The starting design is a nanobody against a Bacillus protein containing a LexA repressor DNA-binding domain. Its CDR3 lies along the target's N-terminal strand, while CDR1 and CDR2 meet the helix that follows.

Target: MRKITERQFETLQVIENYINEKGFAPTYRELMNMLGLTSPSTVKGLLDALKRKEYVTWEAGSPRTLKVIK

Starting nanobody: QVQLVESGGGLVQAGGSLRLSCAASGSTGRIYYSGWYRQAPGKERELVAAIHMNGSTKYADSVKGRFTISRDNAKNTVYLQMNSLKPEDTAVYYCNFILVRKDGGYYVLDEYWGKGTPVTVSS

Structure prediction before any mutation:
């Protein structure tokens, strides 16, 4: 069992909804915009937390590789 | 205490149909992710079908067009309609849930596995 913040859960849902609608992963910039964020470090922090908890993964340096594991 | 109650398995002729169901009882959460996995003797457990909270679905290639996953969120229940069954579909089927609940300023996501439901498809 792992707790995630409301912002982390919102981030998961935004990613899943984007993939469901578009058929491909969002970019960092697209994710920033959808979350109403202006700082790349904040988005990175959210994604790193979700990856650490095994909810997401991606390939560094490769666009549109963000993937929800479950 | 959450318990997964599986039903609907058994023996069926090739070409026949079965409907599996799996209900999460004793839960205060909602279905975030649910699905079925299967494991035949000597093989690894594989995903058969899944449905996410947003309604998107995923199927193994070997079952596309024959199997349909659905859910009843009010009952925390997921169903797998299996049509046009083949002997190759013979396996133990395990339901899998991730339930999500709110706890103060956090969400708690917990994963549960069913005990498994045998399905045998005879030729």
């Amino acid at each position: 069992m792992r707790k995630i913040t409301e912002r982390q859960f919102e981030t998961l849902q935004v990613i899943e909804n984007y993939i469901n609608e578009k058929g491909f992963a969002p970019t960092y910039r697209e994710l920033m915009n959808m979350l109403g964020l202006t700082s790349p470090s904040t988005v990175k922090g959210l994604l790193d937390a979700l990856k650490r908890k095994e909810y997401v993964t991606w390939e560094a340096g490769s666009p549109r590789t963000l993937k929800v594991i479950k | 205490q959450v318990q997964l109650v599986e039903s609907g398995g058994g023996l069926v002729q090739a070409g026949g149909s079965l409907r599996l169901s799996c209900a999460a009882s004793g839960s205060t959460g909602r279905i975030y992710y649910s699905g079925w996995y299967r494991q035949a003797p000597g093989k690894e457990r594989e995903l058969v079908a899944a449905i996410h909270m947003n309604g998107s679905t995923k199927y193994a290639d070997s079952v596309k067009g024959r199997f349909t996953i659905s859910r009843d969120n009010a009952k925390n229940t997921v169903y797998l309609q299996m049509n046009s069954l083949k002997p190759e579909d013979t396996a133990v089927y395990y339901c899998n849930f991730i339930l999500v609940r709110k706890d103060g300023g956090y969400y708690v996501l917990d994963e549960y596995w069913g005990k498994g439901t045998p399905v045998t498809v005879s030729s």

All structures and outcomes here are computed rather than measured, with binding judged by how a prediction model scores each interface. Numbering is sequential along each chain, and residues are the nanobody's unless marked as the target's.

Tyr107 pairs backbone to backbone with target Ile4 and joins Tyr32 and Val100 around target Phe9. Tyr32, His52 and Asn54 hydrogen-bond to target Glu16, while Asn96 and Glu111 hold the target's last residue, Lys70.

The first candidate, Ser56Arg + Ile98Met + Lys102Asn, has lower predicted affinity than the start. Arg56 and Met98 keep the old contacts with target Asn20 and Lys70, but neutral Asn102 gives up a salt bridge to target Glu6. Tyr32 and His52 also lose their hydrogen bonds to target Glu16, so the cost may be spread out.

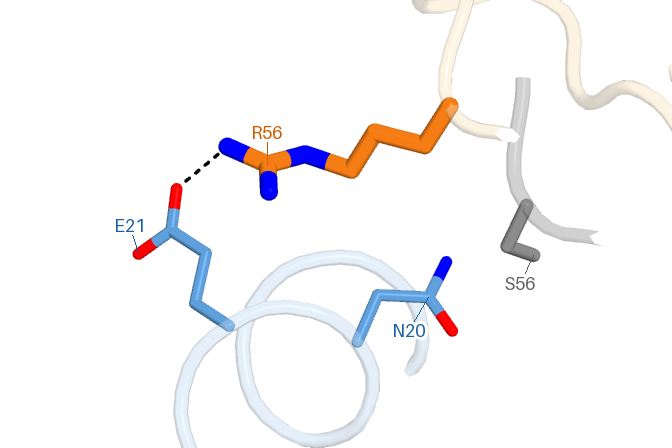
Ser56Arg beside target Asn20 and Glu21, with the old side chain gray, the new one orange and target residues blue. Here and below, any dashes link polar atoms that lie close in one sampled model; the discussion ignores those that don't recur across predictions.

With His52Gln + Val100Trp + Asp110Phe, the modelled interaction gets weaker. Trp100 reaches beyond target Phe9 to Ile4 and Tyr55, but Gln52 drops the bond to target Glu16 and Phe110 leaves target Met1. The pose shifts, perhaps to fit the indole, bringing Arg30 onto the helix and taking Tyr32 off target Phe9.

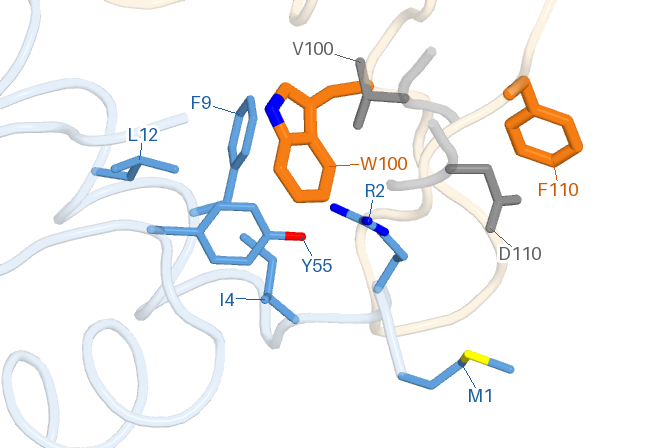
Val100Trp and Asp110Phe with target Met1, Ile4, Phe9 and Tyr55.

His52Lys + Tyr107Trp + Asp110Asn leaves predicted binding about unchanged. Lys52 turns the hydrogen bond with target Glu16 into a salt bridge, and Trp107 keeps the backbone pairing while adding a hydrogen bond to target Glu6. Tyr32 loses its bond to target Glu16, which may offset those gains.

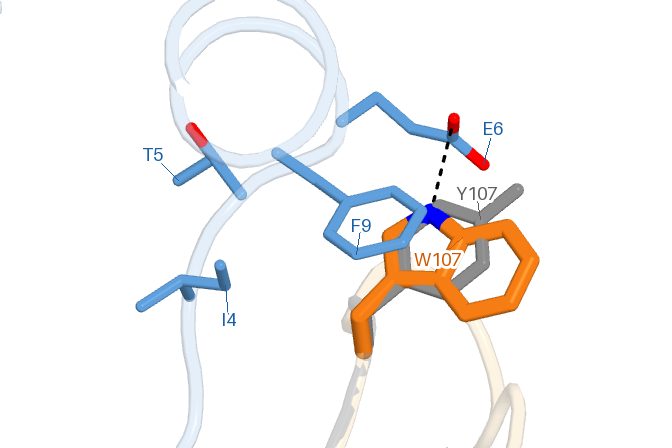
Tyr107Trp among target Ile4, Thr5, Glu6 and Phe9.

Arg101Lys + Asp110Glu + Glu111Asp is roughly level by the score. Every charge is preserved, but Glu110 only grazes target Met1 and the shorter Asp111 loses the salt bridge to target Lys70. That suggests neither contact is decisive here.

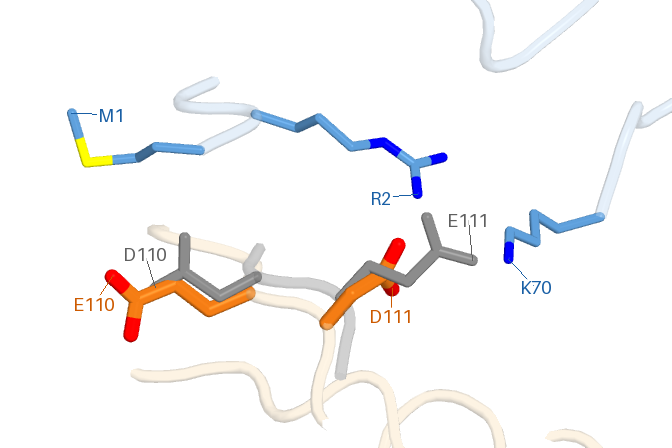
Asp110Glu and Glu111Asp with target Met1, Arg2 and Lys70.

For Ser56Asp + Tyr107Asp, predicted affinity is far lower. The model cannot place this nanobody reliably, so there are no new contacts to read. Tyr107 lay against target Glu6 and Phe9, and a carboxylate there plausibly repels the first and suits the second poorly, though Asp56 may contribute.

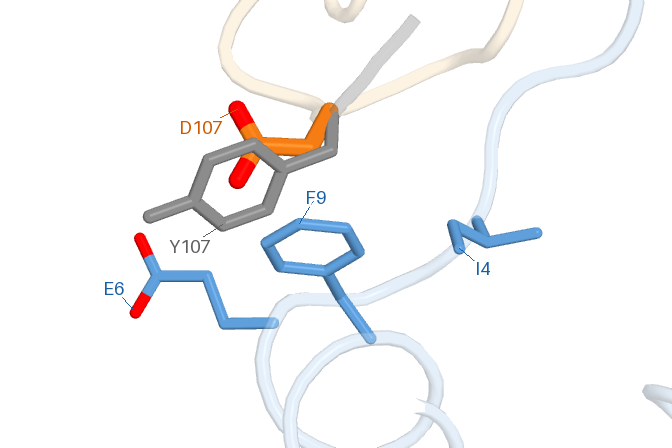
Tyr107Asp laid onto the earlier pose, near target Ile4, Glu6 and Phe9.

Asn54Ser + Asp103Asn + Asp110Tyr gives essentially unchanged predicted binding. Ser54 bonds to target Glu16 but not Asn17, and Asn103 gives up a salt bridge to target Lys3. Rearrangement may compensate: as Tyr32 and His52 lose their bonds to target Glu16, Ser56 gains one and Tyr32 turns to target Lys70.

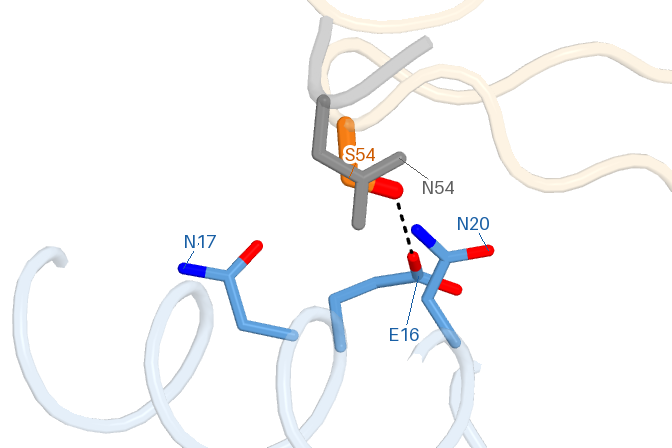
Asn54Ser beside target Glu16, Asn17 and Asn20.

Asn96Leu + Lys102Glu + Asp110Val is inferior by the score. Val110 still touches target Met1, but leucine cannot replace the hydrogen bond from Asn96 to target Lys70, and reversing the charge at 102 removes the bridge to target Glu6. Either loss could matter.

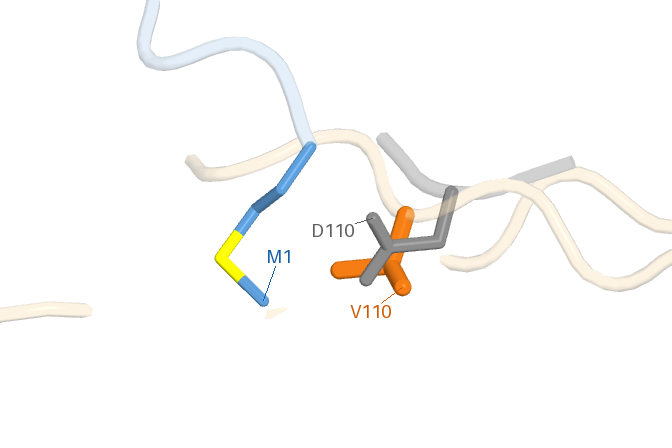
Asp110Val next to target Met1.

With His52Arg + Ser56Ala + Val108Tyr, predicted binding is improved, and this replaces the start as the working design. Where histidine offered target Glu16 a hydrogen bond, the long, cationic Arg52 forms a salt bridge and also bonds to the backbone of target Lys70. Ala56 still meets target Asn20, and Tyr108 target Met1 and Lys3. Arginine is a plausible contributor, but the three changes are not separated.

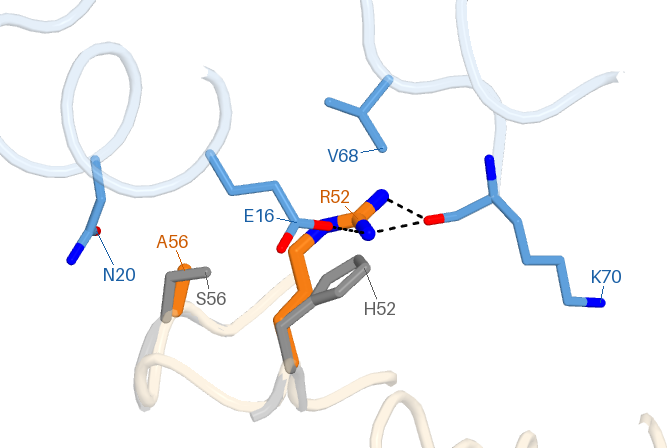
His52Arg and Ser56Ala with target Glu16, Asn20, Val68 and Lys70.

Tyr32Trp + Tyr106Val + Leu109Asn lowers predicted affinity relative to that working design. Trp32 covers more of the helix but trades the hydrogen bond to target Glu16 for one to the backbone of target Lys70. Val106 loses target Thr5, and Asn109 loses target Ile4. The larger ring apparently does not make up for these losses.

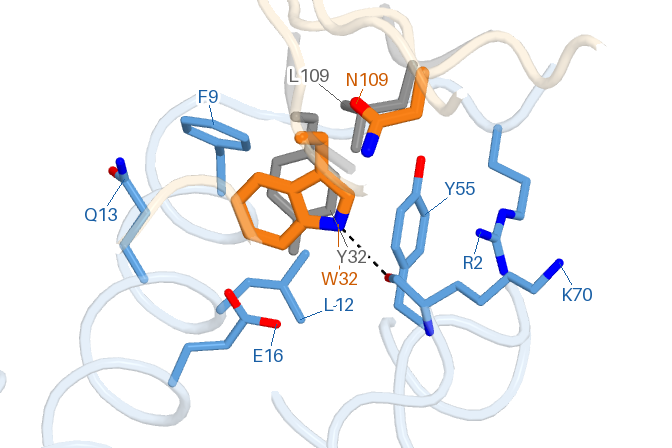
Tyr32Trp and Leu109Asn with target Phe9, Glu16, Tyr55 and Lys70.

Ala56Ser + Tyr108Asp + Glu111Asp makes the modelled interaction weaker. Asp108 replaces the ring's contact with target Lys3 by a salt bridge, while Ser56 and Asp111 keep their positions' partners. The contacts do not explain the drop.

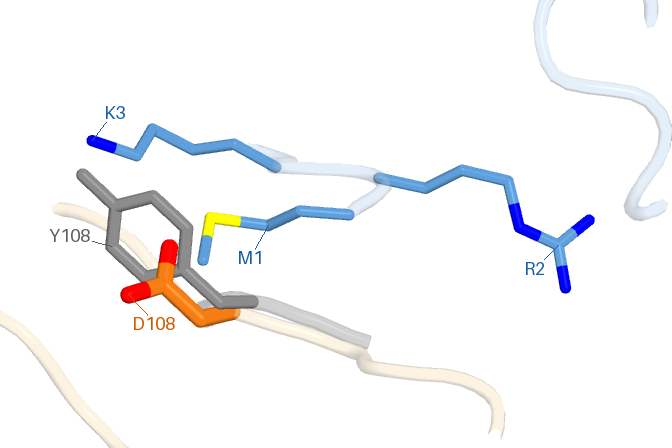
Tyr108Asp beside target Met1, Arg2 and Lys3.

Under Arg52His + Asn54Thr + Tyr106Asn, predicted binding is sharply reduced. His52 touches target Glu16 without a salt bridge, Thr54 lacks asparagine's hydrogen bonds to target Glu16 and Asn17, and Tyr32 lets go of that glutamate too. Asn106 loses target Thr5, but the dismantled polar network on the helix seems the likelier cause.

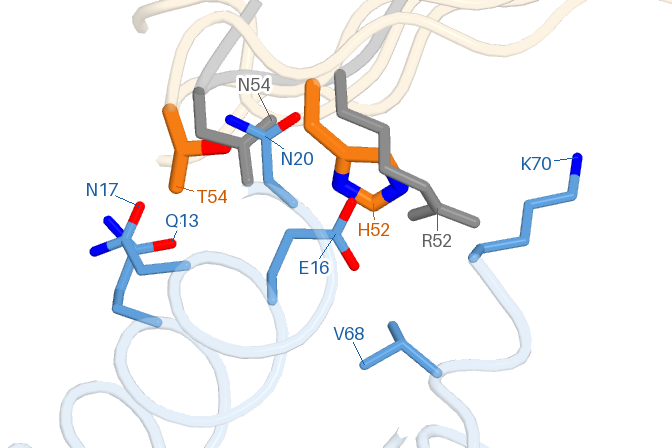
Arg52His and Asn54Thr with target Glu16, Asn17, Asn20 and Lys70.

The candidate Asn96Trp + Ile98Gln + Asp110Phe has lower predicted affinity. Trp96 loses the hydrogen bond to target Lys70, and Gln98 hardly reaches that lysine, against which isoleucine rested. New bonds to the target's backbone appear elsewhere, but seemingly do not repay the looser grip.

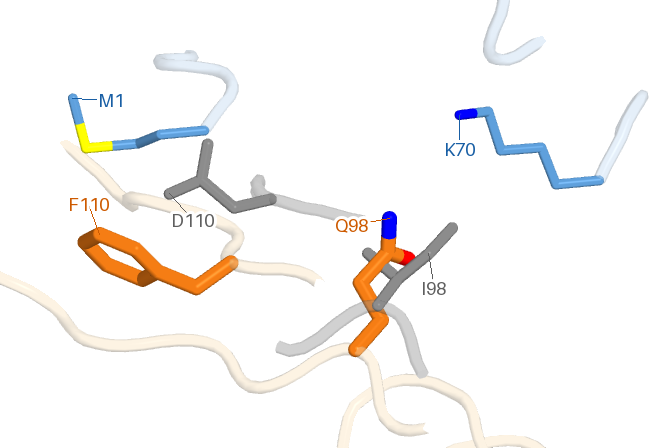
Ile98Gln and Asp110Phe with target Met1 and Lys70.

Tyr106Asn + Tyr107Val + Leu109Ser is superior by the score and becomes the working design. Ser109 exchanges leucine's nonpolar contacts with target Ile4 and Tyr55 for hydrogen bonds to target Arg2 and Tyr55, including backbone pairing with that arginine. Val107, a good strand former, keeps tyrosine's partners, while Asn106 retains only target Lys3. Gly105 now pairs with the backbone of target Glu6 as the Lys102 salt bridge goes. Smaller side chains may let CDR3 pair along more of the strand.

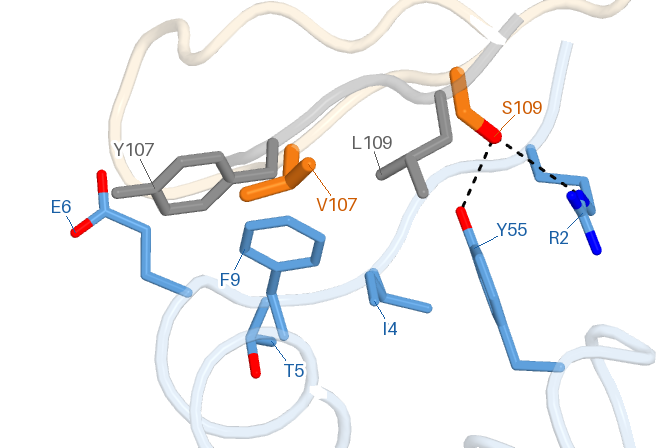
Tyr107Val and Leu109Ser with target Arg2, Ile4, Glu6, Phe9 and Tyr55.

With Lys58Glu + Tyr108Val, the modelled interaction gets stronger, and both changes are carried forward. Position 58 has no stable target contact either way, and Val108 meets target Met1 and Lys3 as tyrosine did. Tyr32 gains target Tyr55 and Asn106 gains target Ile4, while Arg52 and Asp110 lose bonds to the target's backbone. These shifts give no clear explanation.

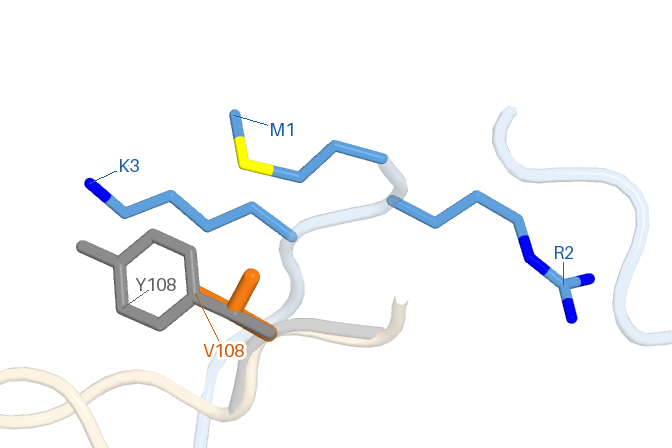
Tyr108Val beside target Met1, Arg2 and Lys3.

Asn96Trp + Asn106Met + Ser109Asp gives much lower predicted affinity. Asp109 adds a salt bridge to target Arg2 and Met106 reaches target Thr5, but target Lys70 loses its hydrogen bonds from both Asn96 and framework Tyr37. Crowding that lysine with an indole, or partly burying a carboxylate at 109, may outweigh the additions.

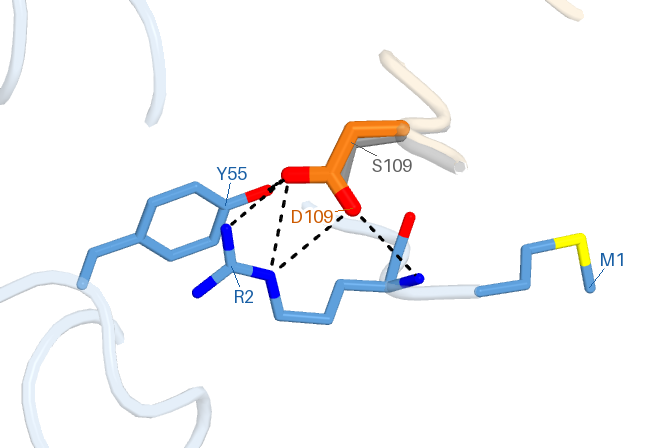
Ser109Asp with target Met1, Arg2 and Tyr55.

Arg52Leu + Asp103Leu + Gly104Ala is far inferior by the score. No dependable pose emerges. Leucine cannot make arginine's salt bridge to target Glu16, and since positions 103 and 104 had little target contact, that is the natural suspect, although the CDR3 turn could also be disturbed.

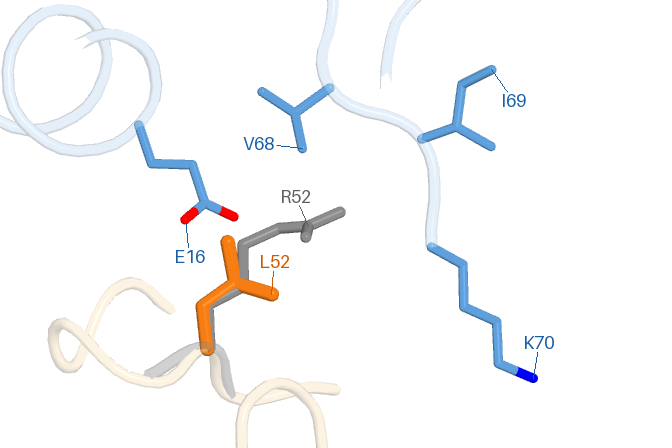
Arg52Leu laid onto the earlier pose, near target Glu16, Val68, Ile69 and Lys70.

The best design overall carries His52Arg + Ser56Ala + Lys58Glu + Tyr106Asn + Tyr107Val + Leu109Ser, with position 108 back at valine. Its predicted affinity is far higher than the start's, and its interface is confidently modelled.

Final nanobody: QVQLVESGGGLVQAGGSLRLSCAASGSTGRIYYSGWYRQAPGKERELVAAIRMNGATEYADSVKGRFTISRDNAKNTVYLQMNSLKPEDTAVYYCNFILVRKDGGNVVSDEYWGKGTPVTVSS

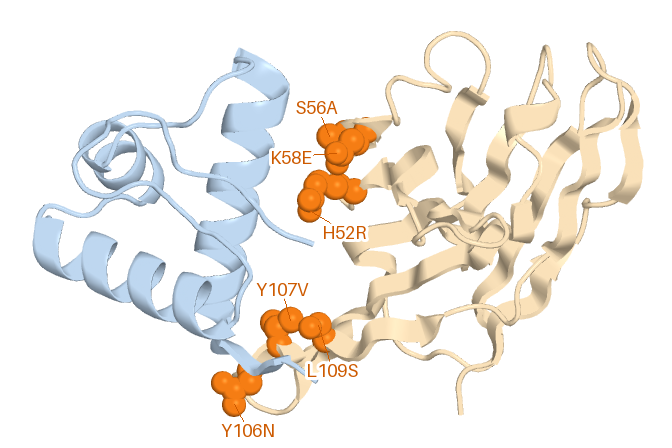
The final complex, with the target pale blue, the nanobody pale orange and side chains that differ from the start as orange spheres.

For this target, the predictions favor a CDR3 whose backbone at 105, 107 and 109 pairs with target Glu6, Ile4 and Arg2. Compact, neutral side chains suit this stretch: asparagine at 106, valine at 107 and 108, and serine at 109. On the helix, they favor nonpolar cover for target Phe9 from Tyr32, Val100 and Val107, plus a positive charge at 52 and hydrogen-bond donors at 32 and 54 around target Glu16. Target Lys70 appears best served by polar Asn96 and Tyr37, with Tyr33 and Ile98 alongside.

Position 110 looks comparatively tolerant. Because changes came in groups, the warnings are inferences, but the predictions argue against aspartate at 107 to 109, bulky nonpolar residues at 96, and stripping target Glu16 of its polar partners.